# Reading a minibinder's interface with CD44

The target, CD44 antigen: MTGSMVTDKRLKDLNITCRYGGVFHVEKNGRYSISRTEAADLCKAFNSTLPTMAQMEKALSIGFETCRYGFIEGHVVIPRIHPNSICAANNTGVYILTSNTSQYDTYCFNASAPPEEDCTSVTQLPNAFEGPITIMT

The starting binder, 86 residues long: LRFRNPAELREAIESPNSPFGPALAEYLMGIVAELERLADRIQQNQRALARLERKPRRSPADRRRIRRYRRAIRALKARQRELAAQ

Predicted structure:
Amino acid sequence: MTGSMVTDKRLKDLNITCRYGGVFHVEKNGRYSISRTEAADLCKAFNSTLPTMAQMEKALSIGFETCRYGFIEGHVVIPRIHPNSICAANNTGVYILTSNTSQYDTYCFNASAPPEEDCTSVTQLPNAFEGPITIMT
Amino acid sequence: LRFRNPAELREAIESPNSPFGPALAEYLMGIVAELERLADRIQQNQRALARLERKPRRSPADRRRIRRYRRAIRALKARQRELAAQ
């Protein structure tokens, strides 16, 4: 018997970042494990939608970058500012992955978020770097 | 085929003409993805650390968090080096 045999309200472990112009990154279970249809649903749990390319480009312009591929509307991307050989082969900008049939992370956009960098959303939740956030369905 | 970095390997694995069988592709993609995740965690911790280090006054709690971030970054970098050597 595993420790998860009781009714488990923690179906997913989610990690999120600060928001940049409303855009943020969501990772499930510490690995690439989100499908495109699931991505939209996960963003809904944060009162958010998949970002458009324009919204992601704005977030990049004010400092948003990750080393994780994730969904936006119509694409799988990784926002890069500082070249890093591990992250999109030193590319910069909103790098678009040409093959996107696999699972990835997702990006989300919250229109009600402040227009610049907003780290207060993660300070009012359990620290995103200290553990997952479980979403109840 | 020779690959100099994880991004080049990802492109080869995800190609429709991939030279890898399914089991090897899955194993290598796991390594690539973990290297990417470690790089992302390092970067995010460095940003959080930089925010704390910019505070004009640091509480004892702030100093403890700075030490935790530095320790975490060292551990993540060590693991990244270890994994990249495979």

The binder's helix 1 lies against target Y69, I86, A88, A89, Y95 and S99. Helix 2 runs from target Y32 across the E65–Y69 loop toward C119, and helix 3 touches target I86. Residues not marked as the target's belong to the binder.

All structures and binding outcomes here are computer predictions, not measurements. Each variant is made from, and compared with, the best design so far, called the incumbent.

## Helix 1 and its neighbors

What does E11D+E14Q do?

Prediction: The pair is expected to be harmless, and the incumbent stays. The pose shifts, and hydrogen bonds from E11 to target Y95 and E14 to target S99 disappear, suggesting that neither is essential.

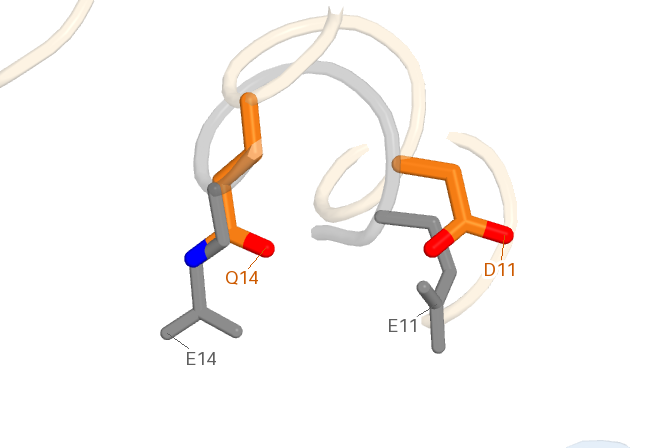
E11D+E14Q, with the old binder laid onto the new pose and no target residue close enough to draw (throughout, old side chains are gray, new ones orange and target residues blue). Here and below, any dashes link polar atoms that lie close in one sampled model; the description keeps to bonds found in a majority of the models.

How does E11I+E36Y fare?

Prediction: It is predicted to be very harmful and is dropped. No reliable pose emerges. E36 had hydrogen-bonded to target Y32 and packed against target C67 and Y69; a bulky ring may not fit there, though E11I could also contribute.

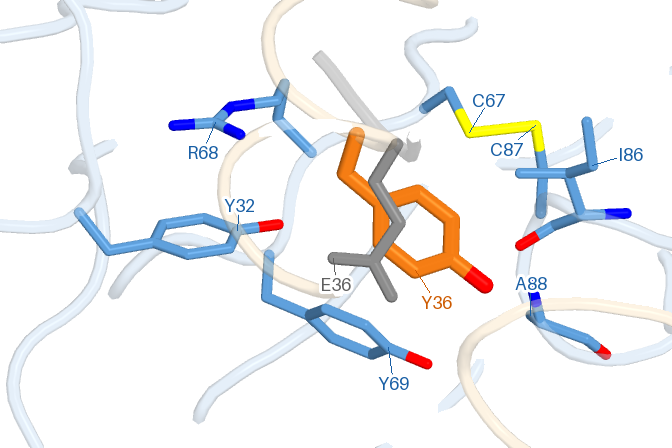
E36Y laid onto the earlier pose, near target Y32, C67 and Y69.

What about E11Y+D40R?

Prediction: This is also expected to be very harmful, with no dependable pose, and is discarded. D40 had hydrogen-bonded to the target's C67 backbone beside R68. Arginine there might repel target R68, but its effect cannot be separated from that of E11Y.

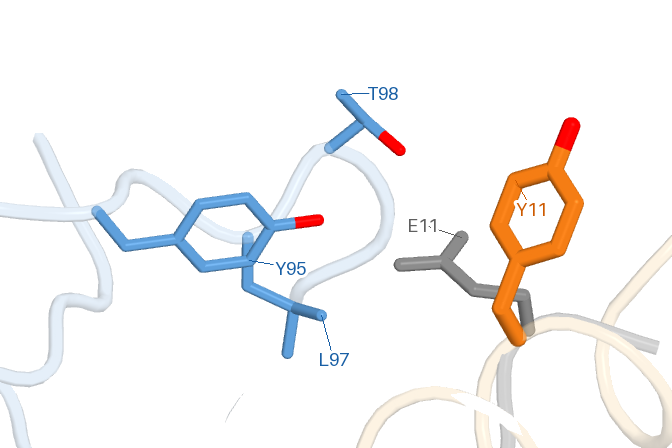
E11Y laid onto the earlier pose, near target Y95, L97 and T98.

What follows from R10Y+Q80I?

Prediction: The computed effect is neutral, so the incumbent remains. In a shifted pose, Y10 loses arginine's packing against target Y69, and contacts with target A89 and S99 lapse. On helix 3, I80 covers target I86 as glutamine did.

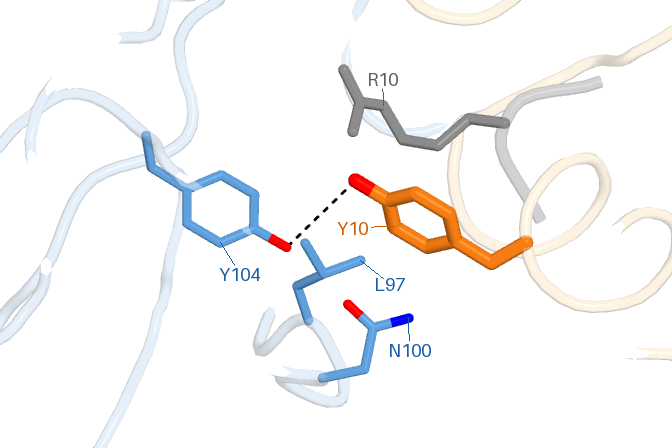
R10Y, with the old binder laid onto the new pose, near target L97, N100 and Y104.

How does P6I+R10M compare?

Prediction: It is modelled as very harmful and is rejected. I6 still meets target I86, but M10 and E36 both lose target Y69, and the target A89 and S99 contacts go too. Similar losses were tolerated with R10Y+Q80I, so contacts explain this poorly.

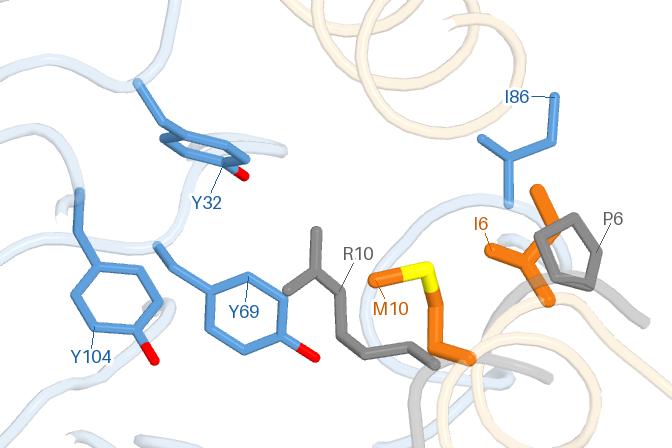
P6I+R10M near target Y32, Y69, I86 and Y104.

## Along helix 2

What does A33M+R37M+R51K do?

Prediction: The trio is predicted to be harmful and is not kept. M33 still packs against target Y32, but hydrogen bonds from position 33 to target R68, R37 to target G30 and E36 to target Y32 vanish. K51 trades packing on target C119 for a salt bridge with target E117. Lost polar contacts may account for the decline.

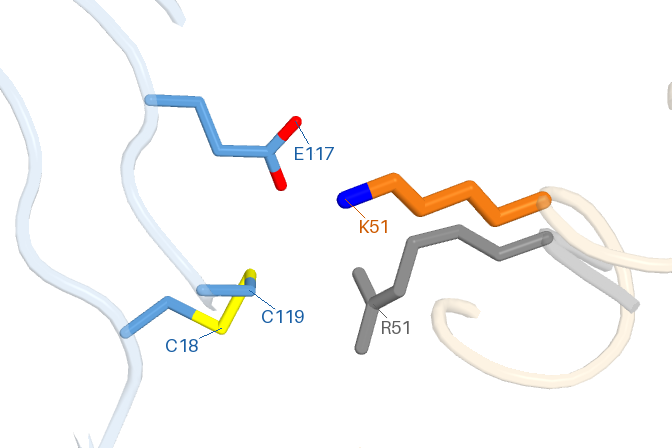
R51K near target C18, E117 and C119.

What happens with E36R+D40Y?

Prediction: A harmful result is computed, leaving the incumbent in place. The binder docks differently, with R36 pairing with target E27 and Y40 finding no stable partner. The two acids probably helped position helix 2 on target C67.

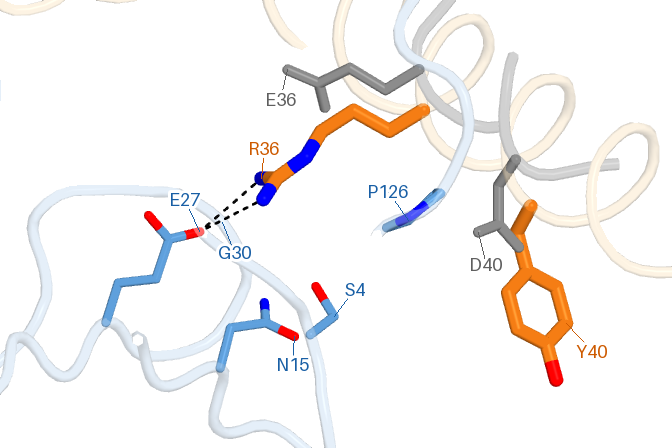
E36R+D40Y, with the old binder laid onto the new pose, near target N15, E27 and G30.

How does A33N+R37Y fare?

Prediction: It is predicted to be helpful and becomes the incumbent. N33 keeps the packing on target Y32, while Y37 rests against target G30 in place of arginine's backbone hydrogen bond. Glycine leaves room for a flat ring, which may offset losing that bond, position 33's bond to target R68 and R41's salt bridge with target E27. Neither mutation is tested alone.

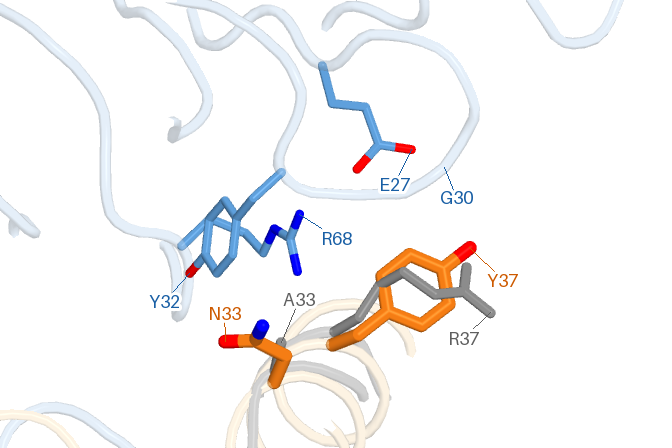
A33N+R37Y near target E27, G30, Y32 and R68.

What comes of A7G+E36Q?

Prediction: The pair is expected to be harmful and is set aside. G7 only grazes target S85 and A89, where alanine packed against target A88 and A89. Q36 keeps the bond to target Y32 but exchanges target Y69 for I86 as the pose shifts. Glycine's missing side chain and weak helix preference may matter, as may the lost charge.

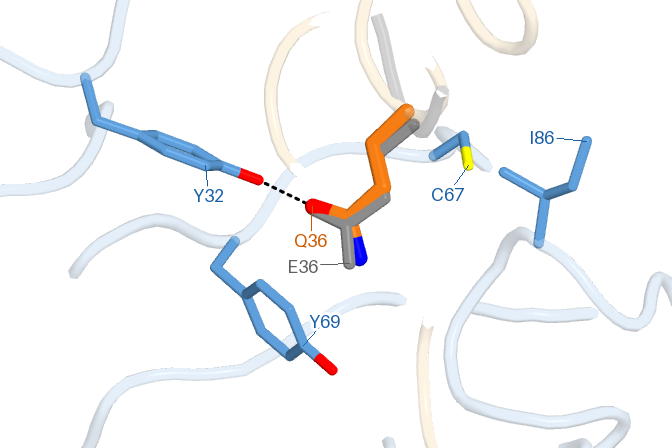
E36Q near target Y32, C67, Y69 and I86.

What is the effect of E14Y+R51N?

Prediction: It is computed to be very harmful and is dropped. The pose moves, Y14 brushes target S99 without the former hydrogen bond, and N51 loses target C119. Since that bond was dispensable earlier, shortening R51 is a plausible cause, though tyrosine's bulk could contribute.

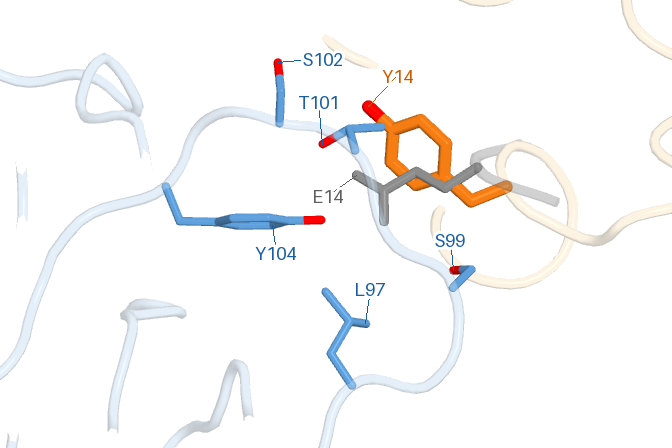
E14Y near target L97, S99 and Y104.

## Around the edges of the site

What does F3L+R47Q do?

Prediction: This pair is modelled as helpful and takes over as incumbent. Loop position 3 has no lasting target contact before or after. R47 had hydrogen-bonded to target Y20 and G63 and formed a salt bridge with target E65; Q47 merely skims the latter two. The contacts do not explain the gain.

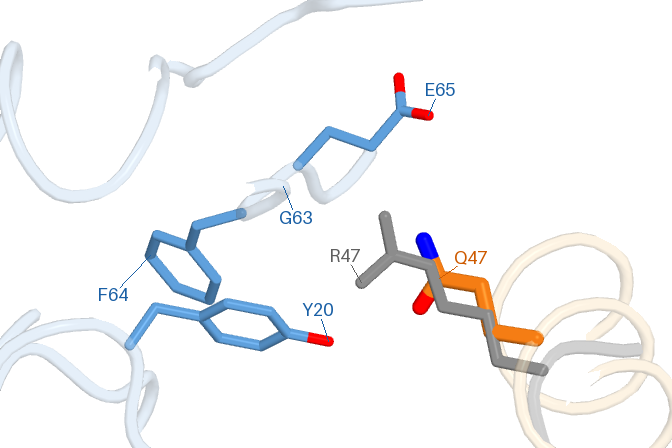
R47Q near target Y20, G63 and E65.

How does A7L+E34T+R65Q compare?

Prediction: The combination is predicted to be helpful and is carried forward. L7 keeps target A88 and A89 and also reaches target Y95, plausibly burying more nonpolar surface. Previously unengaged positions make light contact: T34 with target I133–M136, and Q65 with target Q124. E26 and I31 also settle against target T137 and I135, respectively, so the gain may have several sources.

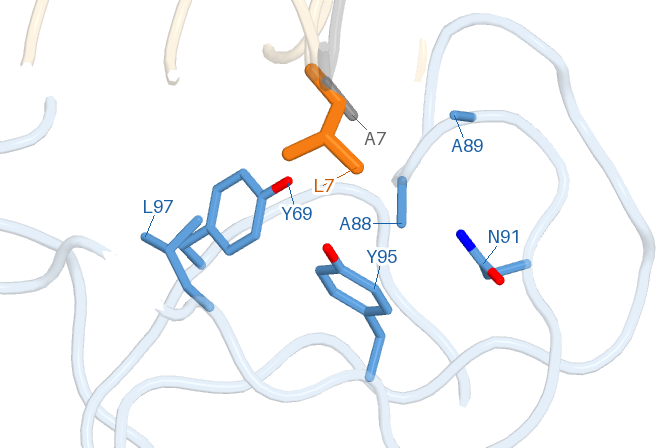
A7L near target A88, A89 and Y95.

What happens with L7A+G30A+Q43K?

Prediction: The expected effect is harmful, and the incumbent holds. A7 no longer reaches target Y95, although A30 packs against target I135 and T137, which glycine only brushed. K43 gains a salt bridge with target E65 but loses glutamine's hydrogen bonds to that residue's backbone and target R80. Glutamine, which both donates and accepts hydrogen bonds, may fit better.

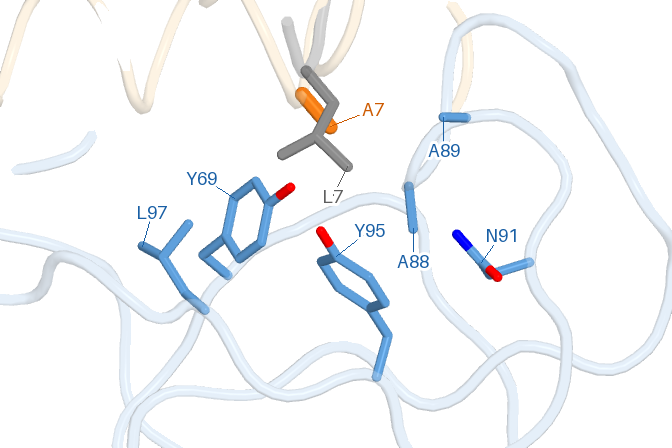
L7A near target A88, A89 and Y95.

## Position 14 and the helix ends

What about E14H+A75Y?

Prediction: It is predicted to be harmless, without displacing the incumbent. H14 swaps the bond to target S99 for packing on target T101. On helix 3, Y75 keeps alanine's contact with target F129 and adds target I133, with no net benefit for the pair.

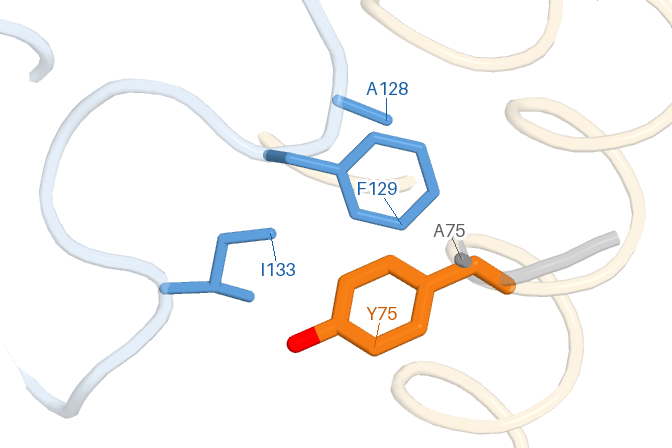
A75Y near target A128, F129 and I133.

How does L7A+E14A+Q80A fare?

Prediction: These mutations are computed to be harmful and are discarded. The shortened side chains lose target Y95, S99 and I86, respectively. Both variants containing L7A decline, which supports a role for leucine without isolating it.

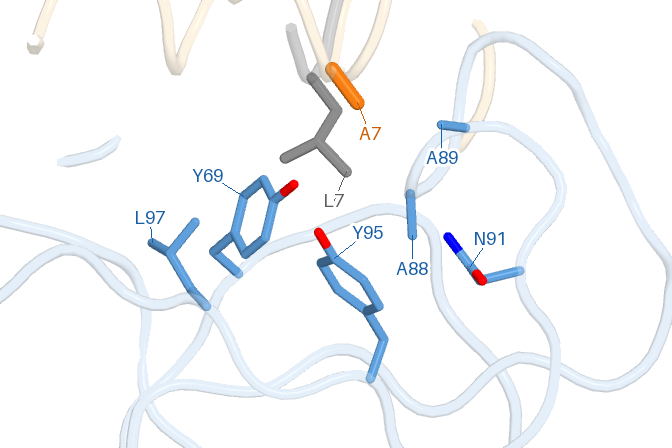
L7A beside target Y69, A88, A89 and Y95.

What follows from E14A+R51I+R54H?

Prediction: A very harmful effect is predicted, so the incumbent stands. A14 scarcely reaches target S99. I51 retains packing on target C119 but loses the salt bridge R51 now makes with target E117, and H54 loses a faint contact with that acid. Removing positive charge here may be costly, though the earlier lysine variant also declined, so charge alone may not suffice.

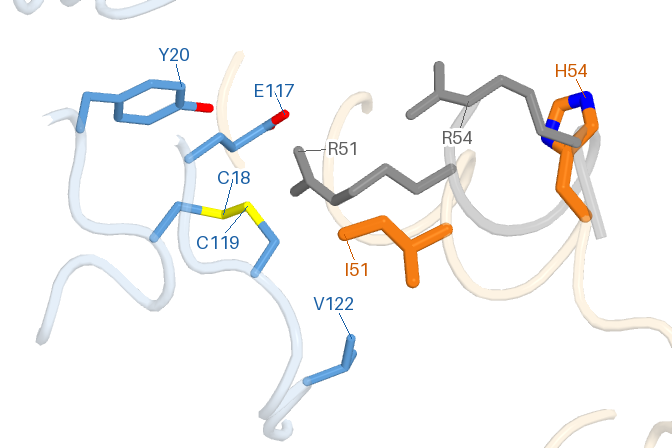
R51I+R54H near target C18, E117 and C119.

What does N5Q+E14V do?

Prediction: The modelled effect is neutral, and the incumbent is retained. Loop residue Q5 packs against target A89, which asparagine only grazed. V14 replaces the hydrogen bond to target S99 with packing, again suggesting that the bond is optional.

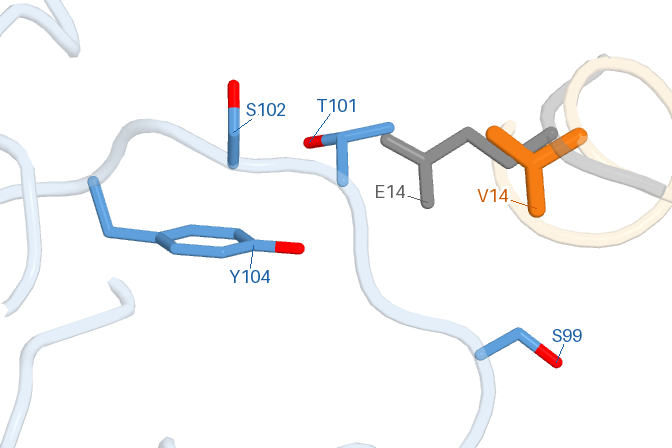
E14V near target S99, T101 and Y104.

## What CD44 asks of a binder

The best design carries F3L+A7L+A33N+E34T+R37Y+R47Q+R65Q. Its modelled interface is confident, and it is predicted to bind far better than the start.

Its sequence: LRLRNPLELREAIESPNSPFGPALAEYLMGIVNTLEYLADRIQQNQQALARLERKPRRSPADRRQIRRYRRAIRALKARQRELAAQ

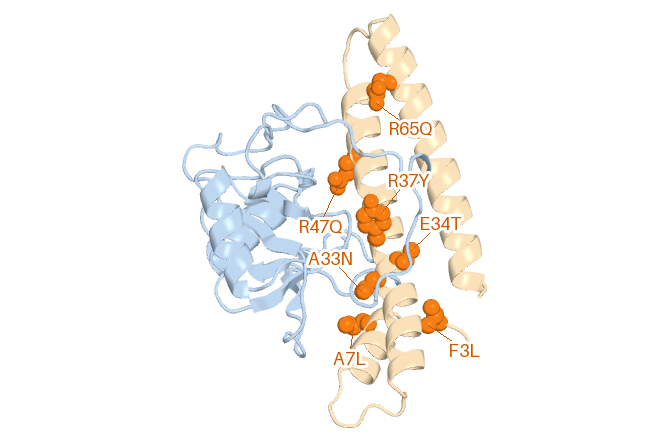
The final complex, with the target pale blue, the binder pale orange and side chains that differ from the start as orange spheres.

Because mutations always come in groups, individual preferences are inferences. The predictions favor a polar center on helix 2: acidic E36 and D40 against target Y32, C67 and R68, and the amide of Q43 between target E65 and R80. Further along, they favor R51, whose length and charge serve both target C119 and E117.

Around that center, the predictions favor close packing: P6 on target I86, nonpolar L7 across target A88, A89 and Y95, N33 on target Y32, and aromatic Y37 on target G30. Helices 2 and 3 also cover target A128, F129, I133 and I135. Position 14 accepts several side chains, and position 47 needs no salt bridge.

The predictions argue against large aromatic or positive residues at 36 and 40, shrinking position 7, lysine at 43 and replacing R51.